The target is an acetyltransferase (GNAT) domain-containing protein from Prolixibacteraceae.

Target sequence: MNSKIIKLRKYKTFLLYLYSIFITMNISFRTINPDDLPFLIKLYRSTREEELSLTAMSEEEKQRFIEFQFNAQHAHYTNAYKDAEFNLVLINNKPAGRLYVWRTESQIRIMDIALLPEHRGKGTGTKLLQALINESKETEKKLNIHVEYYNPALRLYQRLGFKKTDDTGVYYFMERMPDQ

Starting minibinder sequence: MLSKKQQEFIEEIIKEYKKSNGKELAKIVERVIEYADQKSPEVFIRLLSLLYDFVNPDGFSWYI

The two are predicted to dock like this:
């Protein structure tokens, strides 16, 4: 087999591998709009399934409760944080999560970060947080988030340098300084 | 054992649900709280965080 032909075949295989990686890691964003509400409600419910399973509510009661909770949360976010960036997270151009960020002169507040269950535990959350950490360093703003006591991502935030600086009785308030 | 902050949150939760035309939801919420109070502290806090999303002006969801 010709040495030049073998090298070309390896190069083509490497390019297909890189193309495959790019496709599976295609993370993008767009601003939410009213047509996204059904997706956002589905996403919100997916973050509360464990808690809902601990209740004695019927499926009808669970869905009514979730829609009520989501609508109240959504109204609060959009009314109280008018300057925030409200993005869907897209993976391969399909809605996969949300990332809501509020920026002031001194801080970057992660208001909400969530992925659909099928997108969790695959490093996507780490990439999203690392991008915000890089922004925190470049802009010299502290990065902060509230994290529920029993949230499985608590260890991830700690590994990335977030520290508990307050406790609301239900949530930790966690901060990461820009020069860590 | 409920902290003072947690007790205040429960009262605010029930009040806000009743005010927002959620009277039937408020009764469901009261049932959930009574149920959770008979369970482990972890179950109680998790159910409280579910209810707290409504009344927390800085409320959050963090599943990644």
């Amino acid at each position: 087999m010709n040495s030049k032909i073998i090298k070309l075949r390896k190069y083509k295989t490497f390019l297909l591998y890189l193309y495959s990686i790019f496709i599976t890691m295609n993370i993008s964003f767009r601003t939410i709009n009213p047509d996204d509400l059904p997706f956002l409600i589905k996403l919100y419910r997916s973050t509360r399934e464990e808690e809902l399973s601990l209740t004695a509510m019927s499926e009808e009661e669970k869905q009514r409760f979730i829609e009520f909770q989501f609508n109240a949360q959504h109204a609060h976010y959009t009314n109280a944080y008018k300057d925030a960036e409200f993005n869907l997270v897209l993976i391969n151009n399909k809605p996969a999560g949300r990332l809501y960020v509020w920026r002031t002169e001194s801080q970057i507040r992660i208001m909400d970060i969530a992925l659909l269950p099928e997108h969790r535990g695959k490093g996507t959350g780490t990439k999203l947080l690392q991008a915000l950490i890089n922004e925190s360093k470049e802009t010299e703003k502290k990065l902060n988030i509230h994290v529920e006591y029993y949230n499985p991502a608590l260890r991830l935030y700690q590994r990335l340098g977030f520290k508990k600086t307050d406790d609301t009785g239900v949530y930790y308030f966690m901060e990461r300084m820009p020069d860590q | 054992m409920l902290s003072k902050k947690q007790q205040e949150f429960i009262e605010e939760i029930i009040k806000e649900y009743k005010k927002s035309n959620g009277k039937e939801l408020a009764k469901i919420v009261e049932r959930v709280i009574e149920y959770a109070d008979q369970k482990s502290p972890e179950v109680f806090i998790r159910l409280l965080s579910l209810l707290y999303d409504f009344v927390n002006p800085d409320g959050f969801s963090w599943y990644i």

All structures and binding effects here are computed and would need confirming by experiment.

## Mutant 1: V32P+I45G+L50M

In the starting binder, V32 rests on target T55, I45 on target Y149 and Y150, and L50 on target R48, E51 and F65. Taken alone, this mutant may well bind far less tightly than the parent sequence, according to the prediction. It has no reliable bound structure. Proline in helix 2 and glycine in helix 3 could destabilize the binder, but the mutations cannot be judged separately.

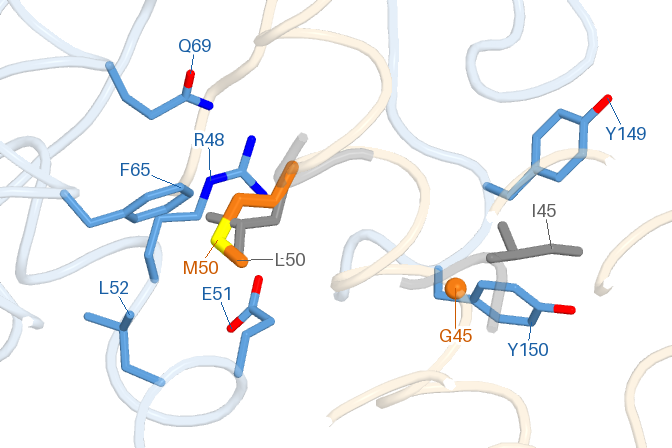
L50M and I45G near target R48, F65 and Y150, with old side chains gray, new ones orange and target residues blue. Each close-up shows one of several predicted models, with close polar atoms joined by dashes; the text follows the consensus of the predictions, so the two can differ.

## Mutant 2: Y17H+L47F+Y52R+F54Y

Binder Y17 and F54 share target F68, while binder L47 meets target E51 and L54, and binder Y52 meets target Y171. Predicted affinity, with the parent sequence as reference, decreases. The mutant cannot be placed with confidence, so contacts offer no explanation.

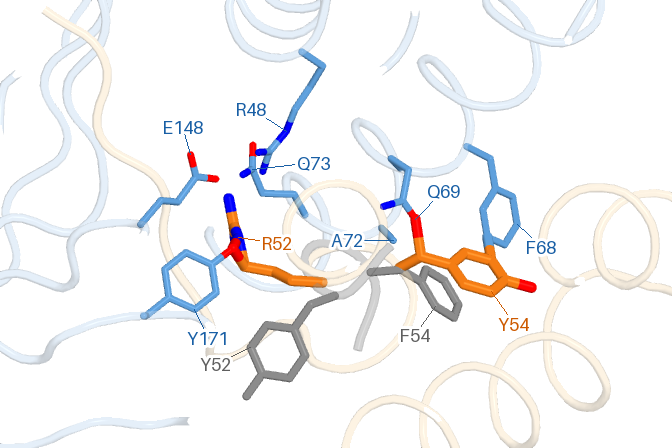
Y52R and F54Y with target F68, A72, E148 and Y171.

## Mutant 3: R46W

Binder R46, in helix 3, forms salt bridges with target E50 and E51 and lies against target Y150. Computed affinity following R46W turns out much lower. No dependable pose emerges, but this single mutation suggests that the acidic patch needs a positive partner, which bulky, neutral tryptophan cannot supply.

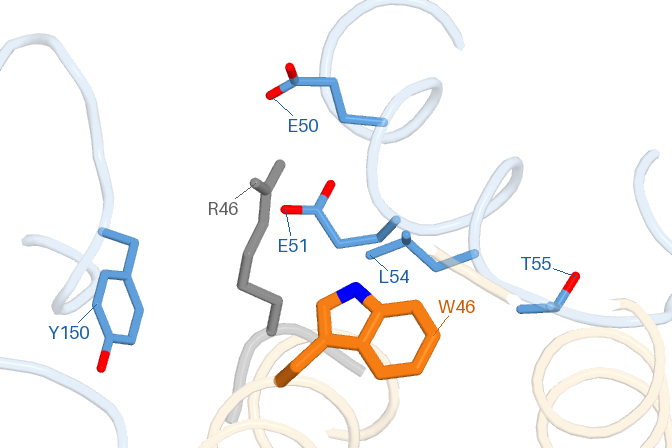
R46W laid onto the parent's pose, beside target E50, E51 and Y150.

## Mutant 4: L50Q

Binder L50, further along helix 3, sits among target R48, E51 and F65. The complex bearing L50Q is predicted to be far looser than with the parent sequence. Its geometry is uncertain. Glutamine is close to leucine in size, so the likely cost is placing a polar amide against an aromatic ring and the carbon stems of charged side chains.

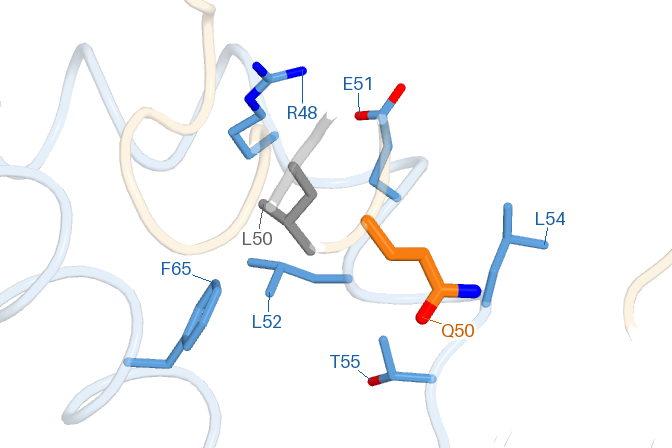
L50Q superimposed on the parent's pose, among target R48, E51 and F65.

## Mutant 5: G22N+V32I+I45V

Binder G22 is a loop residue with no steady partner; V32 touches target T55, and I45 touches target Y149 and Y150. The combination makes predicted binding stronger, and this mutant becomes the parent sequence.

Binder I32 now also reaches target M57, V45 adds target V170, and N22 grazes target F68. Small adjustments to hydrophobic shape may improve the fit, though no single mutation can take the credit.

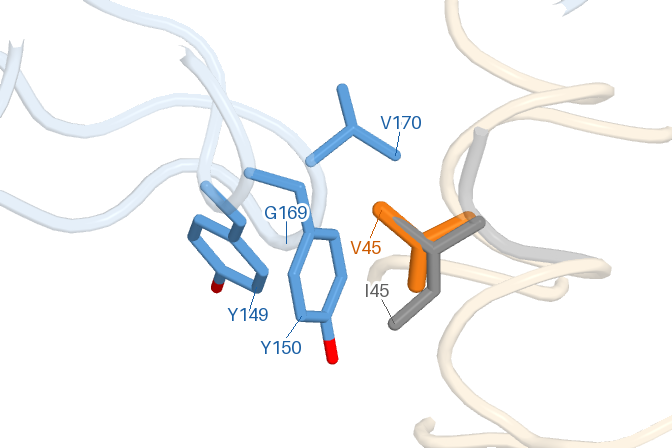
I45V against target Y149, Y150 and V170.

## Mutant 6: V45W+D53H+F54L

In helix 3, V45 contacts target Y149, Y150 and V170, and F54 contacts target F68 and A72. Binder D53 pairs with target R48 and hydrogen-bonds to target Y44 and Y171. Frankly, this mutant looks like a step backward in predicted binding.

Binder W45 keeps only target Y150, and L54 trades target A72 for Q69. Binder H53 bonds to target Q73 but gives up the aspartate's salt bridge and hydrogen bonds. Lost packing and lost charge pairing may both contribute.

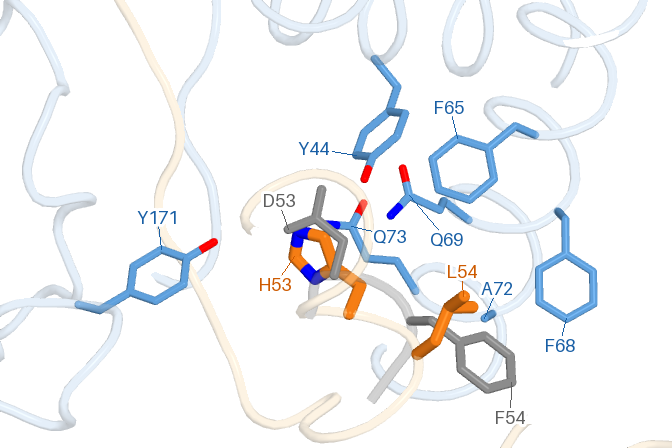
D53H and F54L near target Y44, F68, Q69 and Q73.

## Mutant 7: S49A+G59Y+W62N+Y63R

Binder S49, in helix 3, touches target R48 and Y171. In the binder's tail, G59 only skims the surface, W62 spans target residues including Y44, D112 and I113, and Y63 lies on target T47, R120 and P152. This mutant may well bind more tightly than the parent sequence, by the prediction, and is carried forward.

Binder R63 keeps the tyrosine's packing and adds salt bridges to target E51 and E148, despite the like charge of target R48 nearby. Binder Y59 settles on target H146, T168 and Y171, N62 hydrogen-bonds to the target backbone at I113 and H146, and A49 meets target E148. Better charge pairing and tail anchoring plausibly act together.

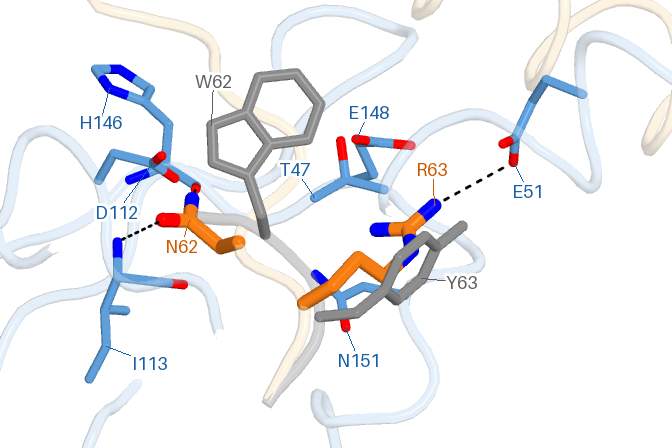
Y63R and W62N with target E51, I113, H146 and E148.

## Mutant 8: Y17H+R46Y+P57W

Binder Y17, in helix 1, lies on target F68 and hydrogen-bonds to target Q69. Binder R46 pairs with target E50 and E51, and P57 rests on target H76 and Y77. Relative to the parent sequence, modelled affinity decreases sharply.

Binder H17 has no steady contact, and W57 loses target Y77. Binder Y46 hydrogen-bonds to target E50 but cannot form salt bridges, which fits the charge preference inferred from R46W.

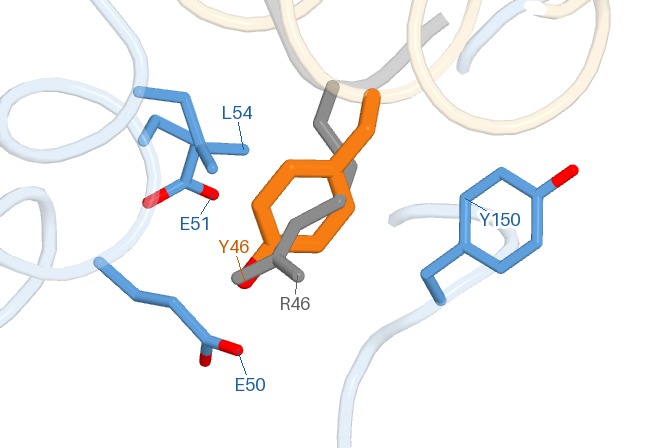
R46Y beside target E50, E51, L54 and Y150.

## Mutant 9: D53R+N62Q+I64P

Binder D53 pairs with target R48, and N62 bonds to the target backbone. The binder's terminal I64 sits among target I113, L115, G125 and A153, with a backbone hydrogen bond to target G121. Predicted affinity turns out lower.

Binder R53 finds target E148 but brings positive charge close to target R48. Binder Q62 loses the bonds to target I113 and H146. Proline at binder 64 packs less widely and, lacking an amide hydrogen, loses the bond to target G121. Any of these could contribute.

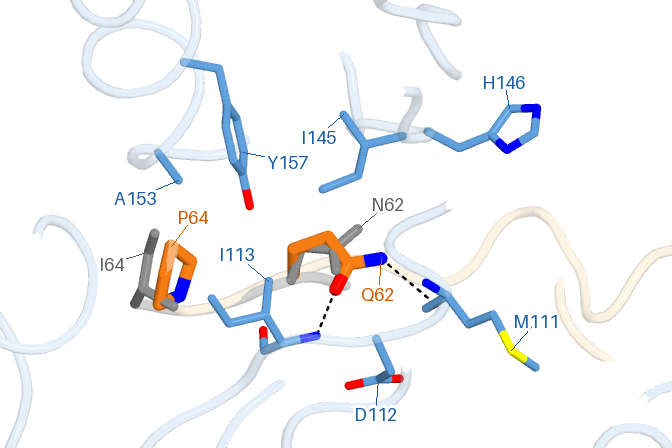
N62Q and I64P near target D112, I113, H146 and A153.

## Mutant 10: L25Q

Binder L25, in helix 2, lies against target F65 and F68. The complex bearing L25Q is computed to be tighter, and this mutant becomes the parent sequence.

Binder Q25 keeps the same partners, and N22 settles onto target F68, while some contacts elsewhere lapse. The gain belongs to this mutation, but the contacts do not clearly explain it. Glutamine may pack with its carbon stem while leaving its amide in water.

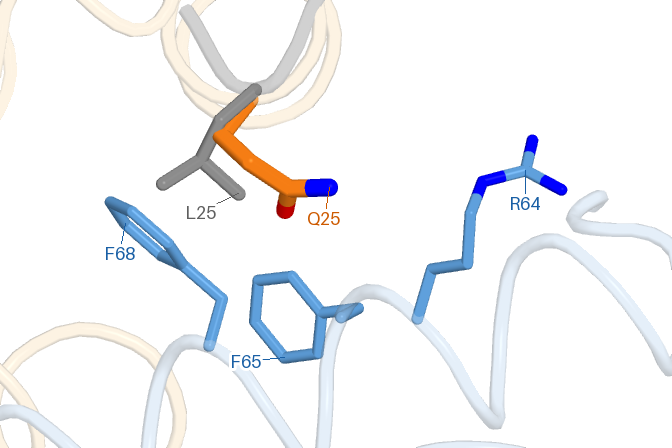
L25Q beside target R64, F65 and F68.

## Mutant 11: E24D+N56L+I64V

Binder E24 forms a salt bridge with target R64, N56 brushes target H76, and I64 occupies the target pocket lined by I113, L115, A153 and L156. This mutant is expected to bind far less tightly than the parent sequence.

Binder D24 and L56 make no steady contacts. Binder V64 keeps its backbone bond but loses target L115, A153 and L156. The shorter side chains at 24 and 64 probably fall short of their partners, conservative though those mutations seem.

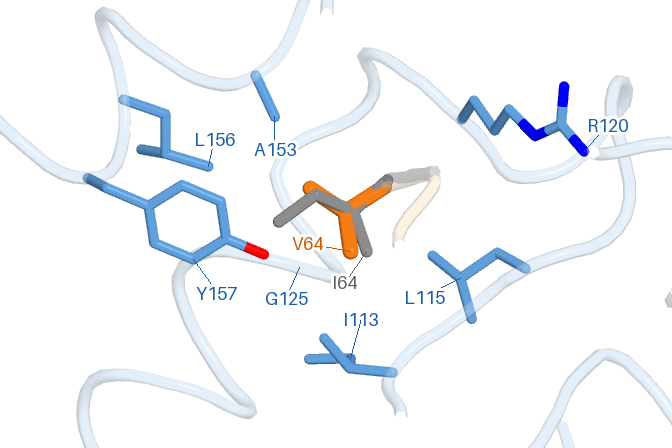
I64V among target I113, L115, A153 and L156.

## Mutant 12: Y35W+N56Y+Y59N+R63F

Binder Y35 and N56 graze target L54 and H76, respectively. Binder Y59 lies on target H146 and Y171, and R63 pairs with target E51 and E148. In predicted binding, this mutant looks like a long step backward.

Binder W35 and Y56 find no steady partner, and N59 bonds to target H146 but loses target Y171. Binder F63 retains the backbone bonds and much of the packing without the salt bridges, suggesting that charge matters here.

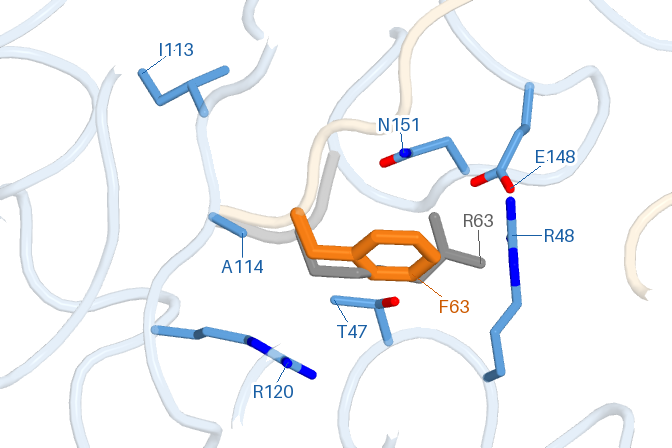
R63F near target T47, R120 and E148.

## Mutant 13: L51I+F54G+N56P

Binder L51 touches target F65, F54 covers target F68 and A72, and N56 lightly meets target H76. On the prediction, this mutant may well bind much less tightly than the parent sequence.

Binder I51 loses target F65 while its backbone bonds to target Q69, G54 makes only faint contact, and P56 rests on target H76. Stripping hydrophobic cover from the target's phenylalanines is a likely cost, and glycine may also loosen helix 3.

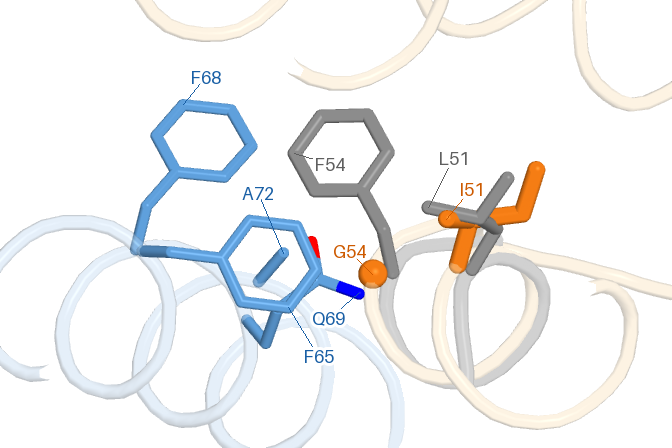
F54G and L51I facing target F65, F68, Q69 and A72.

## Mutant 14: L50W+Y59H+R63L+I64F

Binder L50 sits among target R48, E51 and F65, and Y59 on target H146 and Y171. Binder R63 pairs with target E51 and E148, and I64 fills its pocket. Against the parent sequence, computed affinity falls steeply.

Binder W50 adds target L52, H59 adds target T168, and F64 reaches target L129 and Y157. However, binder L63 has no salt bridges, and the backbone bonds from binder 59 and 64 to target Y171 and G121 disappear. Wider packing apparently cannot replace these polar links, and the larger rings may crowd the interface.

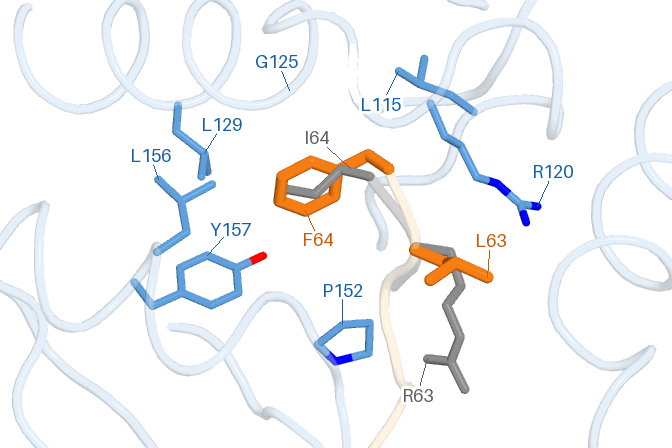
I64F and R63L with target L115, R120, L129 and Y157.

## Mutant 15: Y17W+I28Y+V45A

Binder Y17 engages target F68 and Q69, I28 touches target M57 and F65, and V45 meets target Y149, Y150 and V170. Predicted affinity turns out far lower.

Binder W17 loses steady contact, Y28 exchanges target M57 for R64, and A45 only just reaches target Y150. Alanine is probably too small for its site, while the larger aromatics may fit theirs poorly.

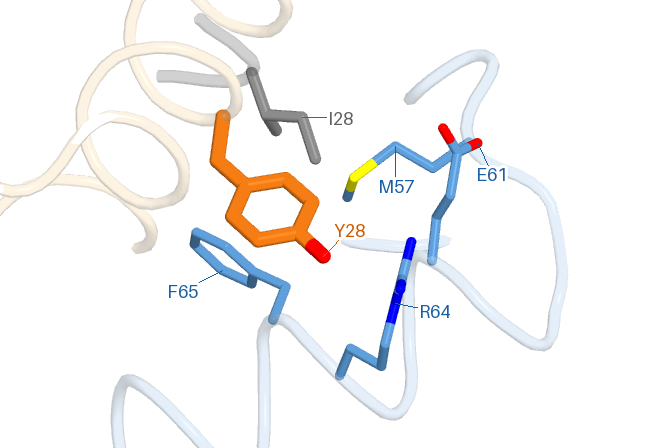
I28Y near target M57, R64 and F65.

## Mutant 16: F9Y+I32S+L50Y+F60N

Binder F9 lies on target T168, V170 and Y171, and I32 on target T55. Binder L50 contacts target R48, E51 and F65, and F60 contacts target Y44, Q73, R98 and D112. The modelled complex is likely far looser than with the parent sequence.

Binder Y9 bonds to target T168 but loses target Y171, and S32 scarcely meets target T55. Binder N60 swaps most of its packing for hydrogen bonds, while Y50 spreads onto target L52, as tryptophan does. The new polar contacts probably fail to repay the lost hydrophobic ones, and bulk at 50 may add strain.

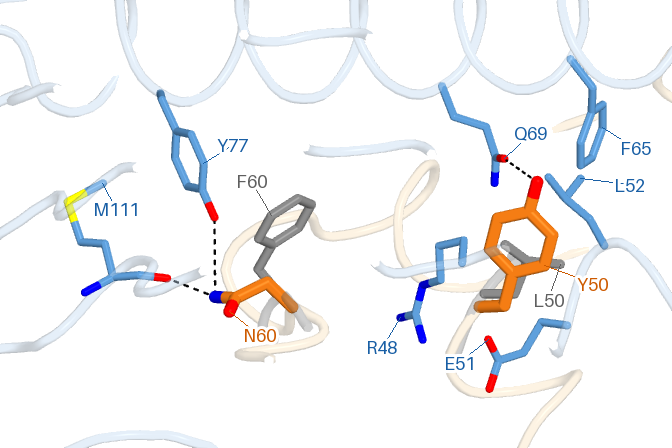
L50Y and F60N with target L52, F65, Y77 and M111.

## What the predictions favor

The best design overall is mutant 10, which carries G22N+L25Q+V32I+I45V+S49A+G59Y+W62N+Y63R and is predicted to bind far better than the starting design.

Final sequence: MLSKKQQEFIEEIIKEYKKSNNKEQAKIVERIIEYADQKSPEVFVRLLALLYDFVNPDYFSNRI

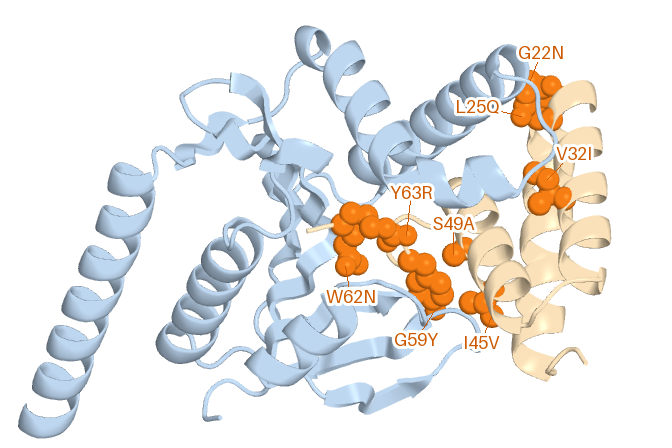
The whole final complex, with the target pale blue, the binder pale orange and side chains that differ from the start as orange spheres.

The predictions favor a binder whose helix 3 combines charge pairing with closely fitted hydrophobic side chains. Single mutations give the clearest evidence: arginine at binder 46 facing target E50 and E51, and leucine at 50 against target F65. In helix 2, glutamine is preferred over leucine at 25.

The remaining preferences are inferred from combined mutations. On the binder's helices, they are aspartate at 53 for target R48, glutamate at 24 for target R64, valine at 45, and medium aliphatic residues at 28 and 32. Binder Y17, L51 and F54 cover the target's F65 and F68 patch, and binder F9 covers target V170 and Y171. In the tail, the predictions favor aromatics at 59 and 60, asparagine at 62 for the target backbone, arginine at 63 for target E51 and E148, and isoleucine at 64, which fills its pocket while keeping the bond to target G121.

They disfavor removing these salt bridges, putting glutamine or a large ring at 50, shrinking or enlarging the residue at 64, and introducing glycine or proline into the helices. Extra bulk that reaches more of the target is no assurance of tighter predicted binding.